Redesigning a minibinder against a copper transport repressor

The target is the negative transcriptional regulator of a copper transport operon from Gammaproteobacteria, perhaps only one domain of it.

Target sequence: MQLSEFELEVISLLWKLEESTAPELHKEIIKDKDVTYSTVKTIIDRLEKKAAIKRIKNYGRTIVYAPAVKQESLQKPMIKKFIEKVCAGNPRLLLNHLMEDEKLSDDDIAYLQSIINKRK

Starting binder: SESRRERAERLAARFSDFFFKLFRRLLRRELGDSVSEEEIEKAARIIARSMSREFAEAIIAAQ

Here is the predicted structure of the unmutated complex.
């Protein structure tokens, strides 16, 4: 199953909320992104057509959606490859990967190193 | 109007809790005998922030 960036944003909200409606999802999305309700509804329809989300009930006239796939199942190949690359279950290898990444501050790296060095 | 960096940050925020729980579980397994739960959770938050951003960037690059 291949999801677009915006499709991933919408289903990720559903994984967090567990269930929601198109108006509620739109309300959450517009906090960070300038999109119309029609655009959000189109993305929801695409997710439903891909069987990534499902209808579970109605709240009045409004359809309630829930995820039809688990987050781990959708993202598992990438996450599995990433974990194997960075640590293979070894926290010291994880630290090595993180130290090569410009995104962490010196303080954060020092903290992680101090914790991993406590390993017996 | 929105930069690629801002898109990556917004997308990463959507996955942050997932990555936090994943790395907290990994660190408990590997370090639980040596460090406190509070230390594990702080480390898991640091790692999850970096890793969710990297994941989000990979998704955007694959578009």
């Amino acid at each position: 199953m291949q999801l677009s960036e915006f499709e991933l944003e919408v289903i990720s909200l559903l994984w967090k909320l567990e269930e929601s409606t198109a108006p509620e999802l739109h309300k959450e999305i517009i906090k960070d992104k300038d999109v119309t309700y029609s655009t959000v509804k189109t993305i929801i329809d695409r997710l439903e057509k891909k069987a990534a989300i499902k209808r579970i009930k109605n709240y009045g006239r409004t359809i309630v959606y829930a995820p039809a796939v688990k987050q781990e199942s959708l993202q598992k190949p990438m996450i599995k490859k990433f974990i194997e690359k960075v640590c293979a279950g070894n926290p010291r290898l994880l630290l090595n990967h993180l130290m090569e990444d410009e995104k962490l501050s010196d303080d954060d790296i020092a903290y992680l190193q101090s914790i991993i060095n406590k390993r017996k | 109007s929105e930069s690629r960096r801002e898109r990556a940050e917004r997308l990463a925020a959507r996955f942050s809790d997932f990555f936090f729980k994943l790395f907290r579980r990994l660190l408990r397994r590997e370090l639980g005998d040596s460090v406190s739960e509070e230390e594990i959770e702080k480390a898991a938050r640091i790692i999850a922030r970096s890793m969710s951003r990297e994941f989000a960037e990979a998704i955007i690059a694959a578009q």

Every structure and every effect on binding described here was computed from models of the interface; none was measured in an experiment.

The first mutant carried p.Ile47Glu, in the binder's second helix. Ile47 had packed against three nonpolar target residues, Leu94, Leu98 and Leu112. The effect of p.Ile47Glu on binding was predicted to be strongly negative, so the starting design stayed in place. The model gave no placement of Glu47 that could be trusted. A likely reason is that a charged side chain is poorly suited to such a greasy patch.

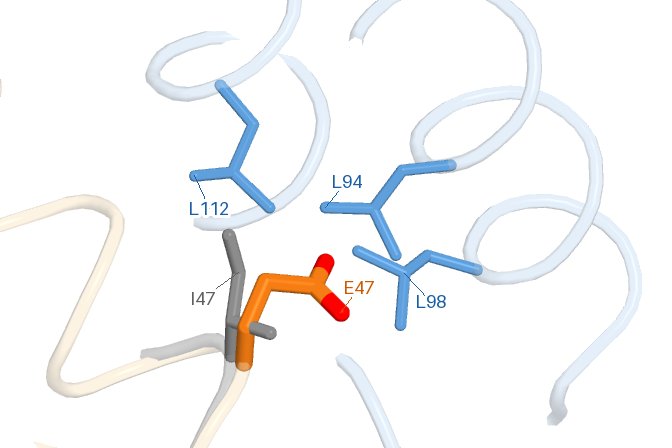
Close-up of p.Ile47Glu, with the variant laid onto the earlier design's pose; the old side chain is gray, the new one orange, and the target's Leu94, Leu98 and Leu112 blue. Each close-up shows one of several predicted models, with close polar atoms joined by dashes; only those that persist from model to model count as bonds in the text.

Next came p.Arg29Glu, near the end of the binder's first helix, where Arg29 had made no steady contact with the target. Engagement of the target by the p.Arg29Glu variant was predicted to intensify, and the mutation was carried forward. Glu29 made no steady contact either. Elsewhere, the binder's Ser34 gained a hydrogen bond to the backbone of the target's Lys120 and its Ala58 packed on Phe82, while Leu22 lost Ile83 and Ile47 lost Leu94. These mixed changes don't explain the gain.

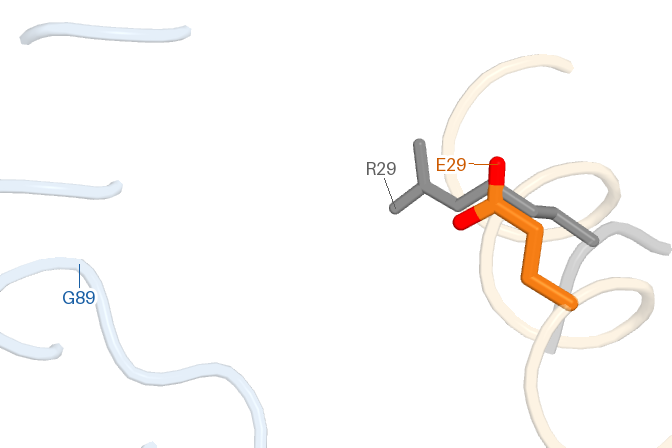
Close-up of p.Arg29Glu, with the target's Gly89 drawn.

The p.Arg7Tyr mutant changed a residue early in the first helix. Arg7 had formed a salt bridge with the target's Glu5. Provided p.Arg7Tyr was present, the binder's hold on the target was expected to loosen greatly, and Arg7 was kept. No reliable position emerged for Tyr7. Tyrosine carries no positive charge to pair with Glu5, which probably counted against it.

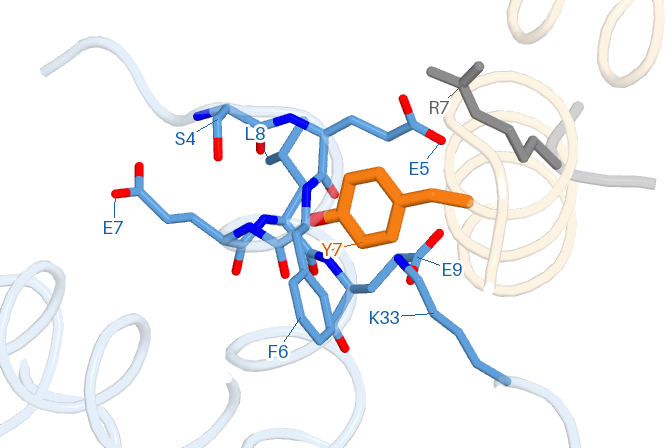
Close-up of p.Arg7Tyr, with the variant laid onto the earlier design's pose; target residues drawn include Glu5, Glu9 and Lys33.

In the next mutant, p.Phe19Gln, the mutation fell midway along the first helix, where Phe19 had packed on the target's Ile79. On this prediction, p.Phe19Gln would make binding much weaker, so it was dropped. The model could not settle on a credible pose for Gln19. Swapping an aromatic ring for a polar side chain beside a nonpolar isoleucine is the probable cause.

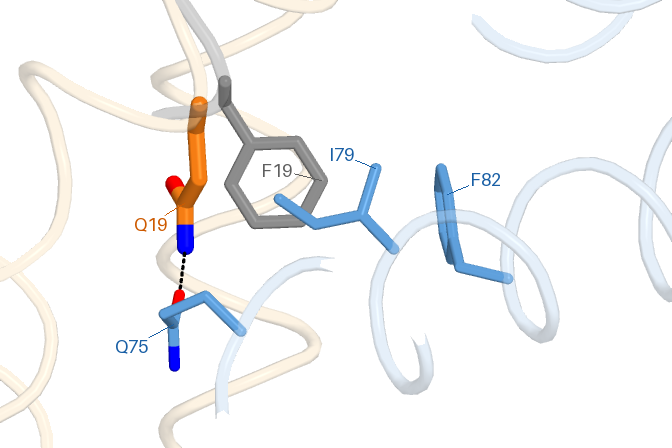
Close-up of p.Phe19Gln, with the target's Gln75, Ile79 and Phe82 drawn.

One position earlier, p.Phe18Gly removed a side chain that had packed on the target's Lys76 and Ile79. The p.Phe18Gly variant was predicted to bind more strongly than the best design so far, and it took that place. Gly18 only grazed Gln71 and Gln75, but the whole pose shifted. Leu11 now packed on Glu5, Phe15 packed on Ser12, and Arg14 exchanged packing on Ser12 for a hydrogen bond to it. Arg10 lost its salt bridge with Glu9 and also moved away from the like-charged Lys33. Perhaps losing the bulky ring gave the binder room to resettle.

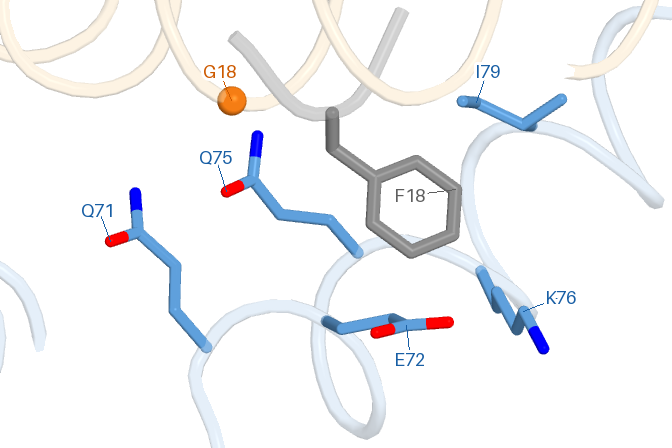
Close-up of p.Phe18Gly, with the target's Gln71, Glu72, Gln75, Lys76 and Ile79 drawn.

Four mutations in the first helix were then combined: p.Arg14Ile/Leu22Trp/Glu30Asp/Leu31Val. Beforehand, Arg14 hydrogen-bonded to the target's Ser12, Leu22 packed on Glu72, Gln75, Lys76 and Ile79, Glu30 packed on Pro91, and Leu31 packed on Arg119. The combination was a predicted gain for binding, and all four were carried forward. Ile14 packed on Glu9 and Ser12, and its backbone hydrogen-bonded to Gln75. Trp22 packed on Ile79, Lys80 and Ile83. Asp30 kept Pro91 and added packing and a salt bridge with Arg119, which Val31 still touched. The pose shifted again: Arg10 regained its salt bridge with Glu9, back near Lys33, and Phe15 reached Met78, though Leu11 lost Glu5 and Glu9, and Phe15 lost Ser12. Tryptophan's larger nonpolar surface may have helped, but the mutations were not tested apart.

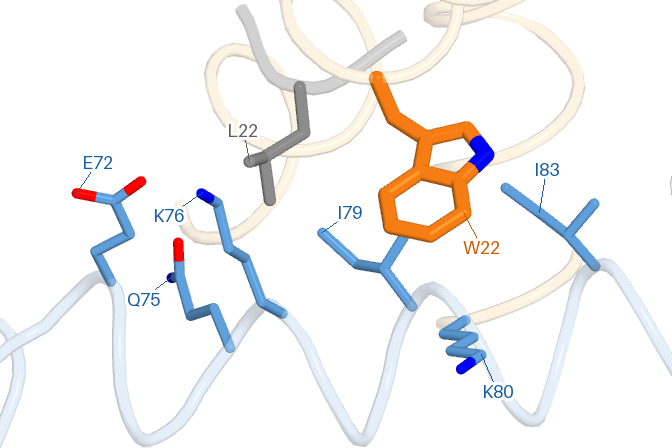
Close-up of p.Leu22Trp, with the target's Glu72, Gln75, Lys76, Ile79, Lys80 and Ile83 drawn.

Position 19 came up again with p.Phe19Ile. By now Phe19 packed on the target's Ile79, Phe82 and Ile83. The effect of p.Phe19Ile on binding was predicted to be strongly negative, and phenylalanine stayed. Ile19 made only slight contact with Leu98, and the pose shifted. Leu11 lost Leu8, Asp30 lost Pro91, and Glu39 lost its salt bridge with Lys118. Isoleucine is nonpolar but smaller and not aromatic, so greasiness alone seems not to be enough here.

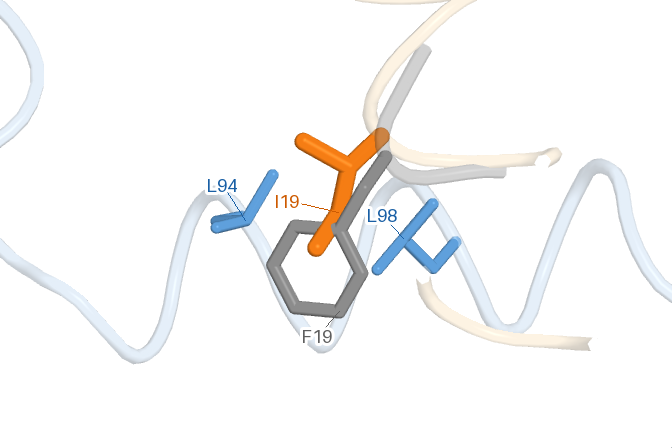
Close-up of p.Phe19Ile, with the old binder laid onto the new pose and the target's Leu94 and Leu98 drawn.

The p.Met51Leu mutant altered the second helix, where Met51 had packed on the target's Phe82, Val86, Leu94 and Leu98. Engagement of the target by the p.Met51Leu variant was predicted to wane sharply, so Met51 was retained. Leu51 had no dependable placement. Both side chains are nonpolar, so a difference in shape may matter, but the contacts can't show it.

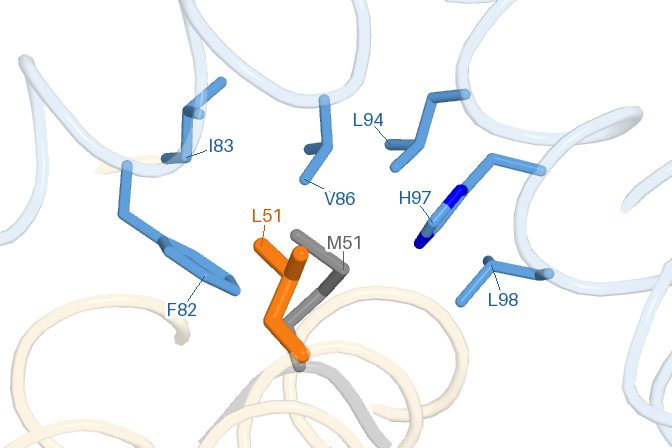
Close-up of p.Met51Leu, with the variant laid onto the earlier design's pose; target residues drawn include Phe82, Val86, Leu94 and Leu98.

Another mutant combined p.Phe19Met/Ala43Glu/Ile46Val/Ile47Pro. Phe19 packed on the target's Ile79, Phe82 and Ile83; Ala43 on Ile115; Ile46 on Asp108, Tyr111 and Leu112; and Ile47 on Leu94, Leu98 and Leu112. Provided all four were present, the binder's hold on the target was expected to loosen greatly, and none was kept. The model offered no trustworthy pose to read contacts from. Glutamate's charge next to Ile115 is one possible culprit, but the four can't be separated.

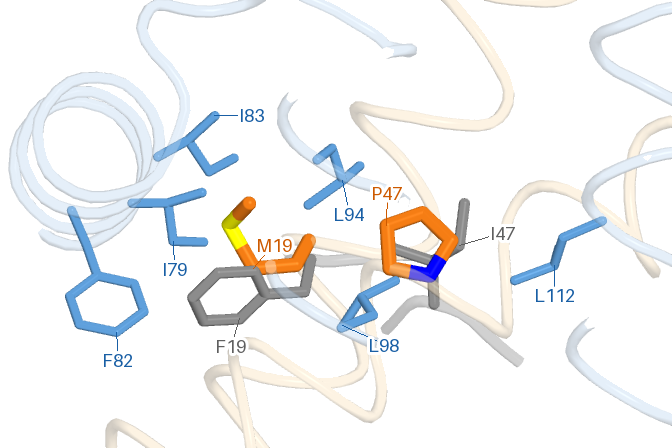
Close-up of p.Phe19Met and p.Ile47Pro, with the variant laid onto the earlier design's pose; target residues drawn include Ile79, Phe82, Leu94 and Leu98.

The p.Asp30Glu/Glu54Lys/Phe55Leu/Ile59Glu mutant mostly changed the second helix. Asp30 packed on the target's Pro91 and Arg119 and had a salt bridge with Arg119. Glu54 packed on Phe82 and His97 and hydrogen-bonded to His97. Phe55 packed on Met78 and Phe82, and Ile59 on Glu5. On this prediction, the combination would make binding much weaker, and it was set aside. Glu30 kept only the salt bridge, Lys54 kept its packing and hydrogen-bonded to the backbone of His97, Leu55 kept only Phe82, and Glu59 moved to Met78. Ser50 and Arg53 gained polar contacts with Asp101, but Val35 lost Ile115, Ile47 lost Leu94 and Met51 lost Phe82. The lost nonpolar packing probably outweighed the new polar contacts.

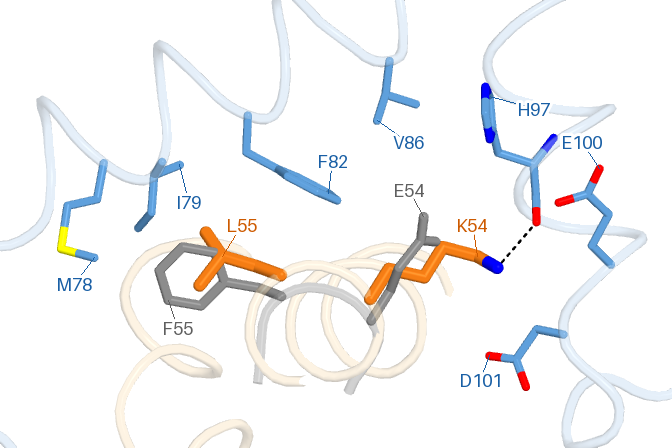
Close-up of p.Glu54Lys and p.Phe55Leu; target residues drawn include Met78, Phe82, His97 and Asp101.

With p.Ile14His/Gly18Asn/Phe23Ile/Ala43Met, the changes spanned both helices. Ile14 packed on the target's Glu9 and Ser12, with its backbone hydrogen-bonded to Gln75. Gly18 lightly touched Gln75 and Ile79, Phe23 packed on Ile83 and Leu94, and Ala43 on Ile115. This variant was predicted to bind far more weakly than the best design so far, which therefore stood. Its new side chains could not be placed with confidence. Losing the larger aromatic ring at position 23 may have hurt, but any of the four could be responsible.

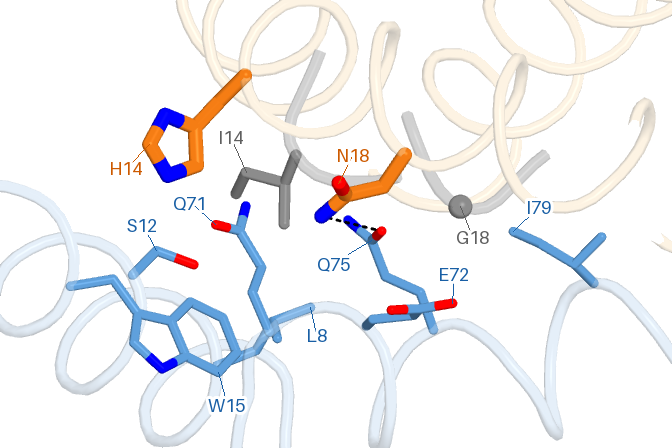
Close-up of p.Ile14His and p.Gly18Asn; target residues drawn include Ser12, Glu72, Gln75 and Ile79.

The p.Leu26Ala mutation lay late in the first helix, where Leu26 made only marginal contact with the target's Gly89. It was a large predicted loss for binding, and Leu26 remained. Ala26 made no steady contact, the pose shifted, Asp30 lost Pro91 and Gln63 lost Glu5. So slight a direct contact hardly explains the drop; the missing bulk may have disturbed the binder's own packing.

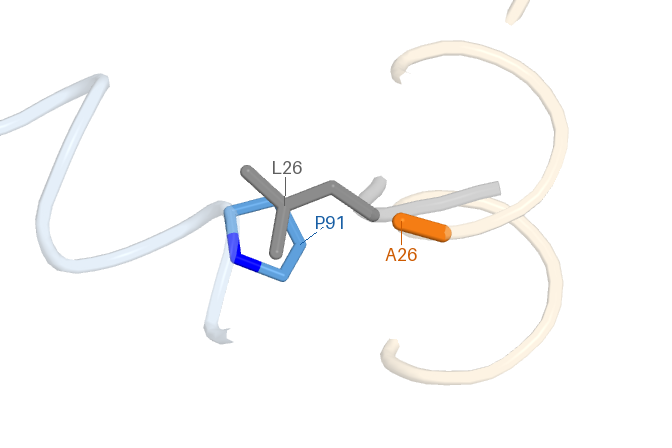
Close-up of p.Leu26Ala, with the old binder laid onto the new pose and the target's Pro91 drawn.

At the binder's far end, p.Gln63Glu replaced a loop residue that had packed on the target's Glu5. The effect of p.Gln63Glu on binding was predicted to be about neutral, and Gln63 was kept. Glu63 packed on Ser4 and Glu5 and hydrogen-bonded to the backbone of Glu5, while Val35 lost Ile115. The new hydrogen bond may have been offset by two like charges, Glu63 and Glu5, sitting close together.

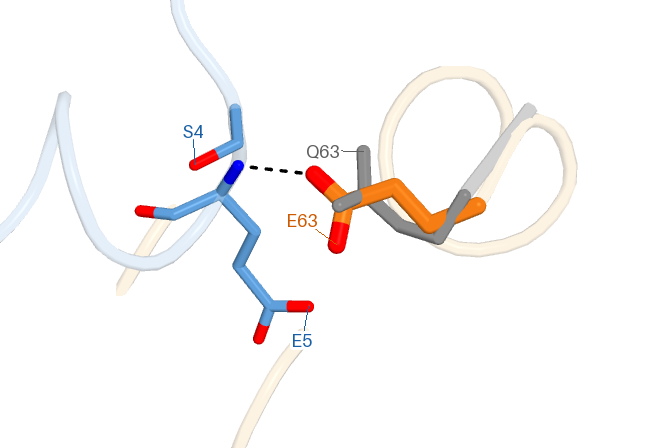
Close-up of p.Gln63Glu, with the target's Ser4 and Glu5 drawn.

The next mutant was p.Arg7Lys/Leu11Phe/Phe15Trp/Ala58Gly. Arg7 held its salt bridge with the target's Glu5, Leu11 packed on Leu8, Phe15 packed on Leu8, Gln75, Met78 and Ile79, and Ala58 brushed Phe82. Engagement of the target by this variant was predicted to wane sharply, and all four mutations were discarded. Lys7 and Gly58 made no steady contact, and Phe11 only skimmed Glu9. Trp15 kept all four of Phe15's partners, but Ile59 lost Glu5. The missing salt bridge at position 7 may have contributed, though lysine has the same charge as arginine and the mutations were not separated.

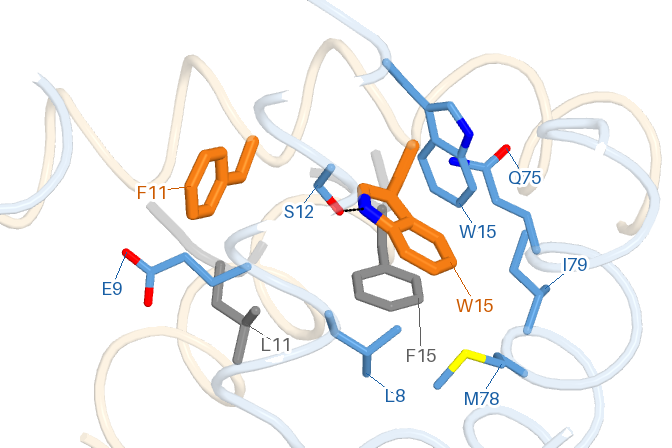
Close-up of p.Phe15Trp and p.Leu11Phe; target residues drawn include Leu8, Glu9, Gln75, Met78 and Ile79.

The p.Phe55Ile mutant returned to the second helix, where Phe55 packed on the target's Met78 and Phe82. Provided p.Phe55Ile was present, the binder's hold on the target was expected to loosen greatly, so Phe55 stayed. Ile55 touched the same two residues, and Leu11 gained Glu5, but Phe15 lost Ile79, Phe19 lost Phe82 and Asp30 lost its packing on Arg119. Isoleucine's smaller, non-aromatic side chain may not fill the space as well.

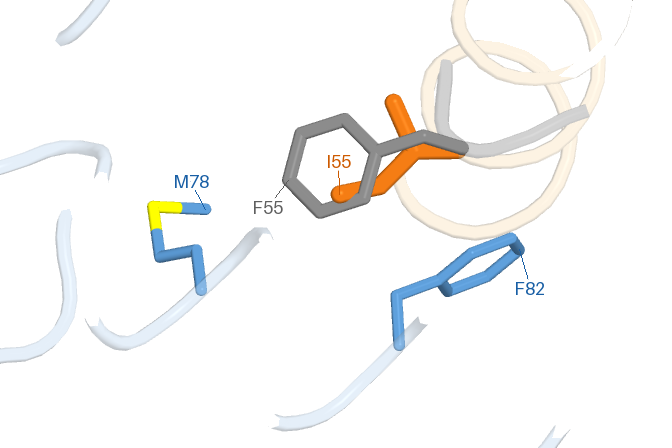
Close-up of p.Phe55Ile, with the target's Met78 and Phe82 drawn.

The p.Glu2Lys/Phe15Ser/Phe23Val/Ile60Arg mutant altered both ends of the binder and the first helix. Glu2 barely met the target's Lys33, Phe15 packed on Leu8, Gln75, Met78 and Ile79, Phe23 on Ile83 and Leu94, and Ile60 on Glu5. On this prediction, the combination would make binding much weaker, and it was rejected. No convincing pose was found. Serine is small and polar, a poor substitute for Phe15's broad packing, but the blame can't be assigned to one mutation.

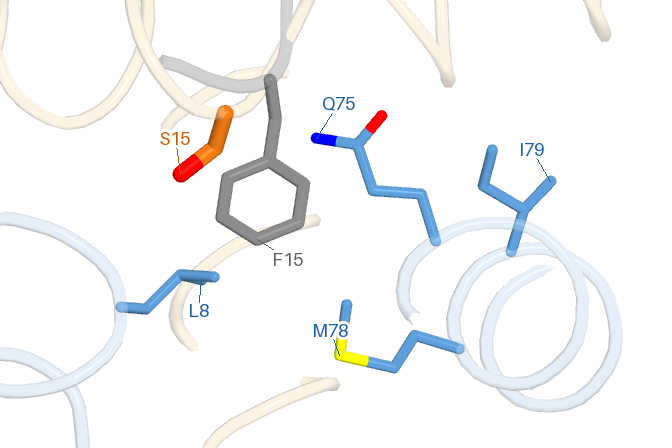
Close-up of p.Phe15Ser, with the target's Leu8, Gln75, Met78 and Ile79 drawn.

That left the p.Arg14Ile/Leu22Trp/Glu30Asp/Leu31Val mutant as the best overall, built on p.Arg29Glu and p.Phe18Gly. Its binding was predicted to be far stronger than that of the starting design, with a confidently modelled interface.

Best design: SESRRERAERLAAIFSDGFFKWFRRLLREDVGDSVSEEEIEKAARIIARSMSREFAEAIIAAQ

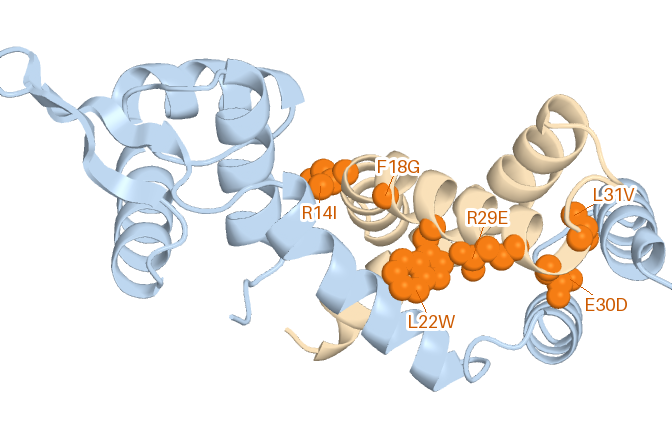
The whole final complex, with the target pale blue, the binder pale orange, and the side chains that differ from the start shown as orange spheres.

What does this target want from a binder? The predictions favor a nonpolar core on both helices. Position 19 wants phenylalanine: glutamine and isoleucine each failed there alone in the predictions. Phe55 and Met51 were also hard to replace, even with other nonpolar side chains, and Ile47 should not become glutamate. Phe15 and Phe23 pack well, but their replacements were tested only in combinations, so their importance is less certain. Around this core, the predictions favor Arg7 facing the target's Glu5, and an acidic residue at position 30 facing Arg119. Leu26 deserves keeping despite its slight contact, while position 63 tolerates glutamine or glutamate.

The things to avoid are charged or polar side chains against the target's nonpolar patch, and bulk at position 18, where glycine was predicted to be better than phenylalanine. Glutamate was favored over arginine at position 29, for reasons the contacts leave open. Ile14, Trp22, Asp30 and Val31 are best treated as a set, since their separate contributions are unknown.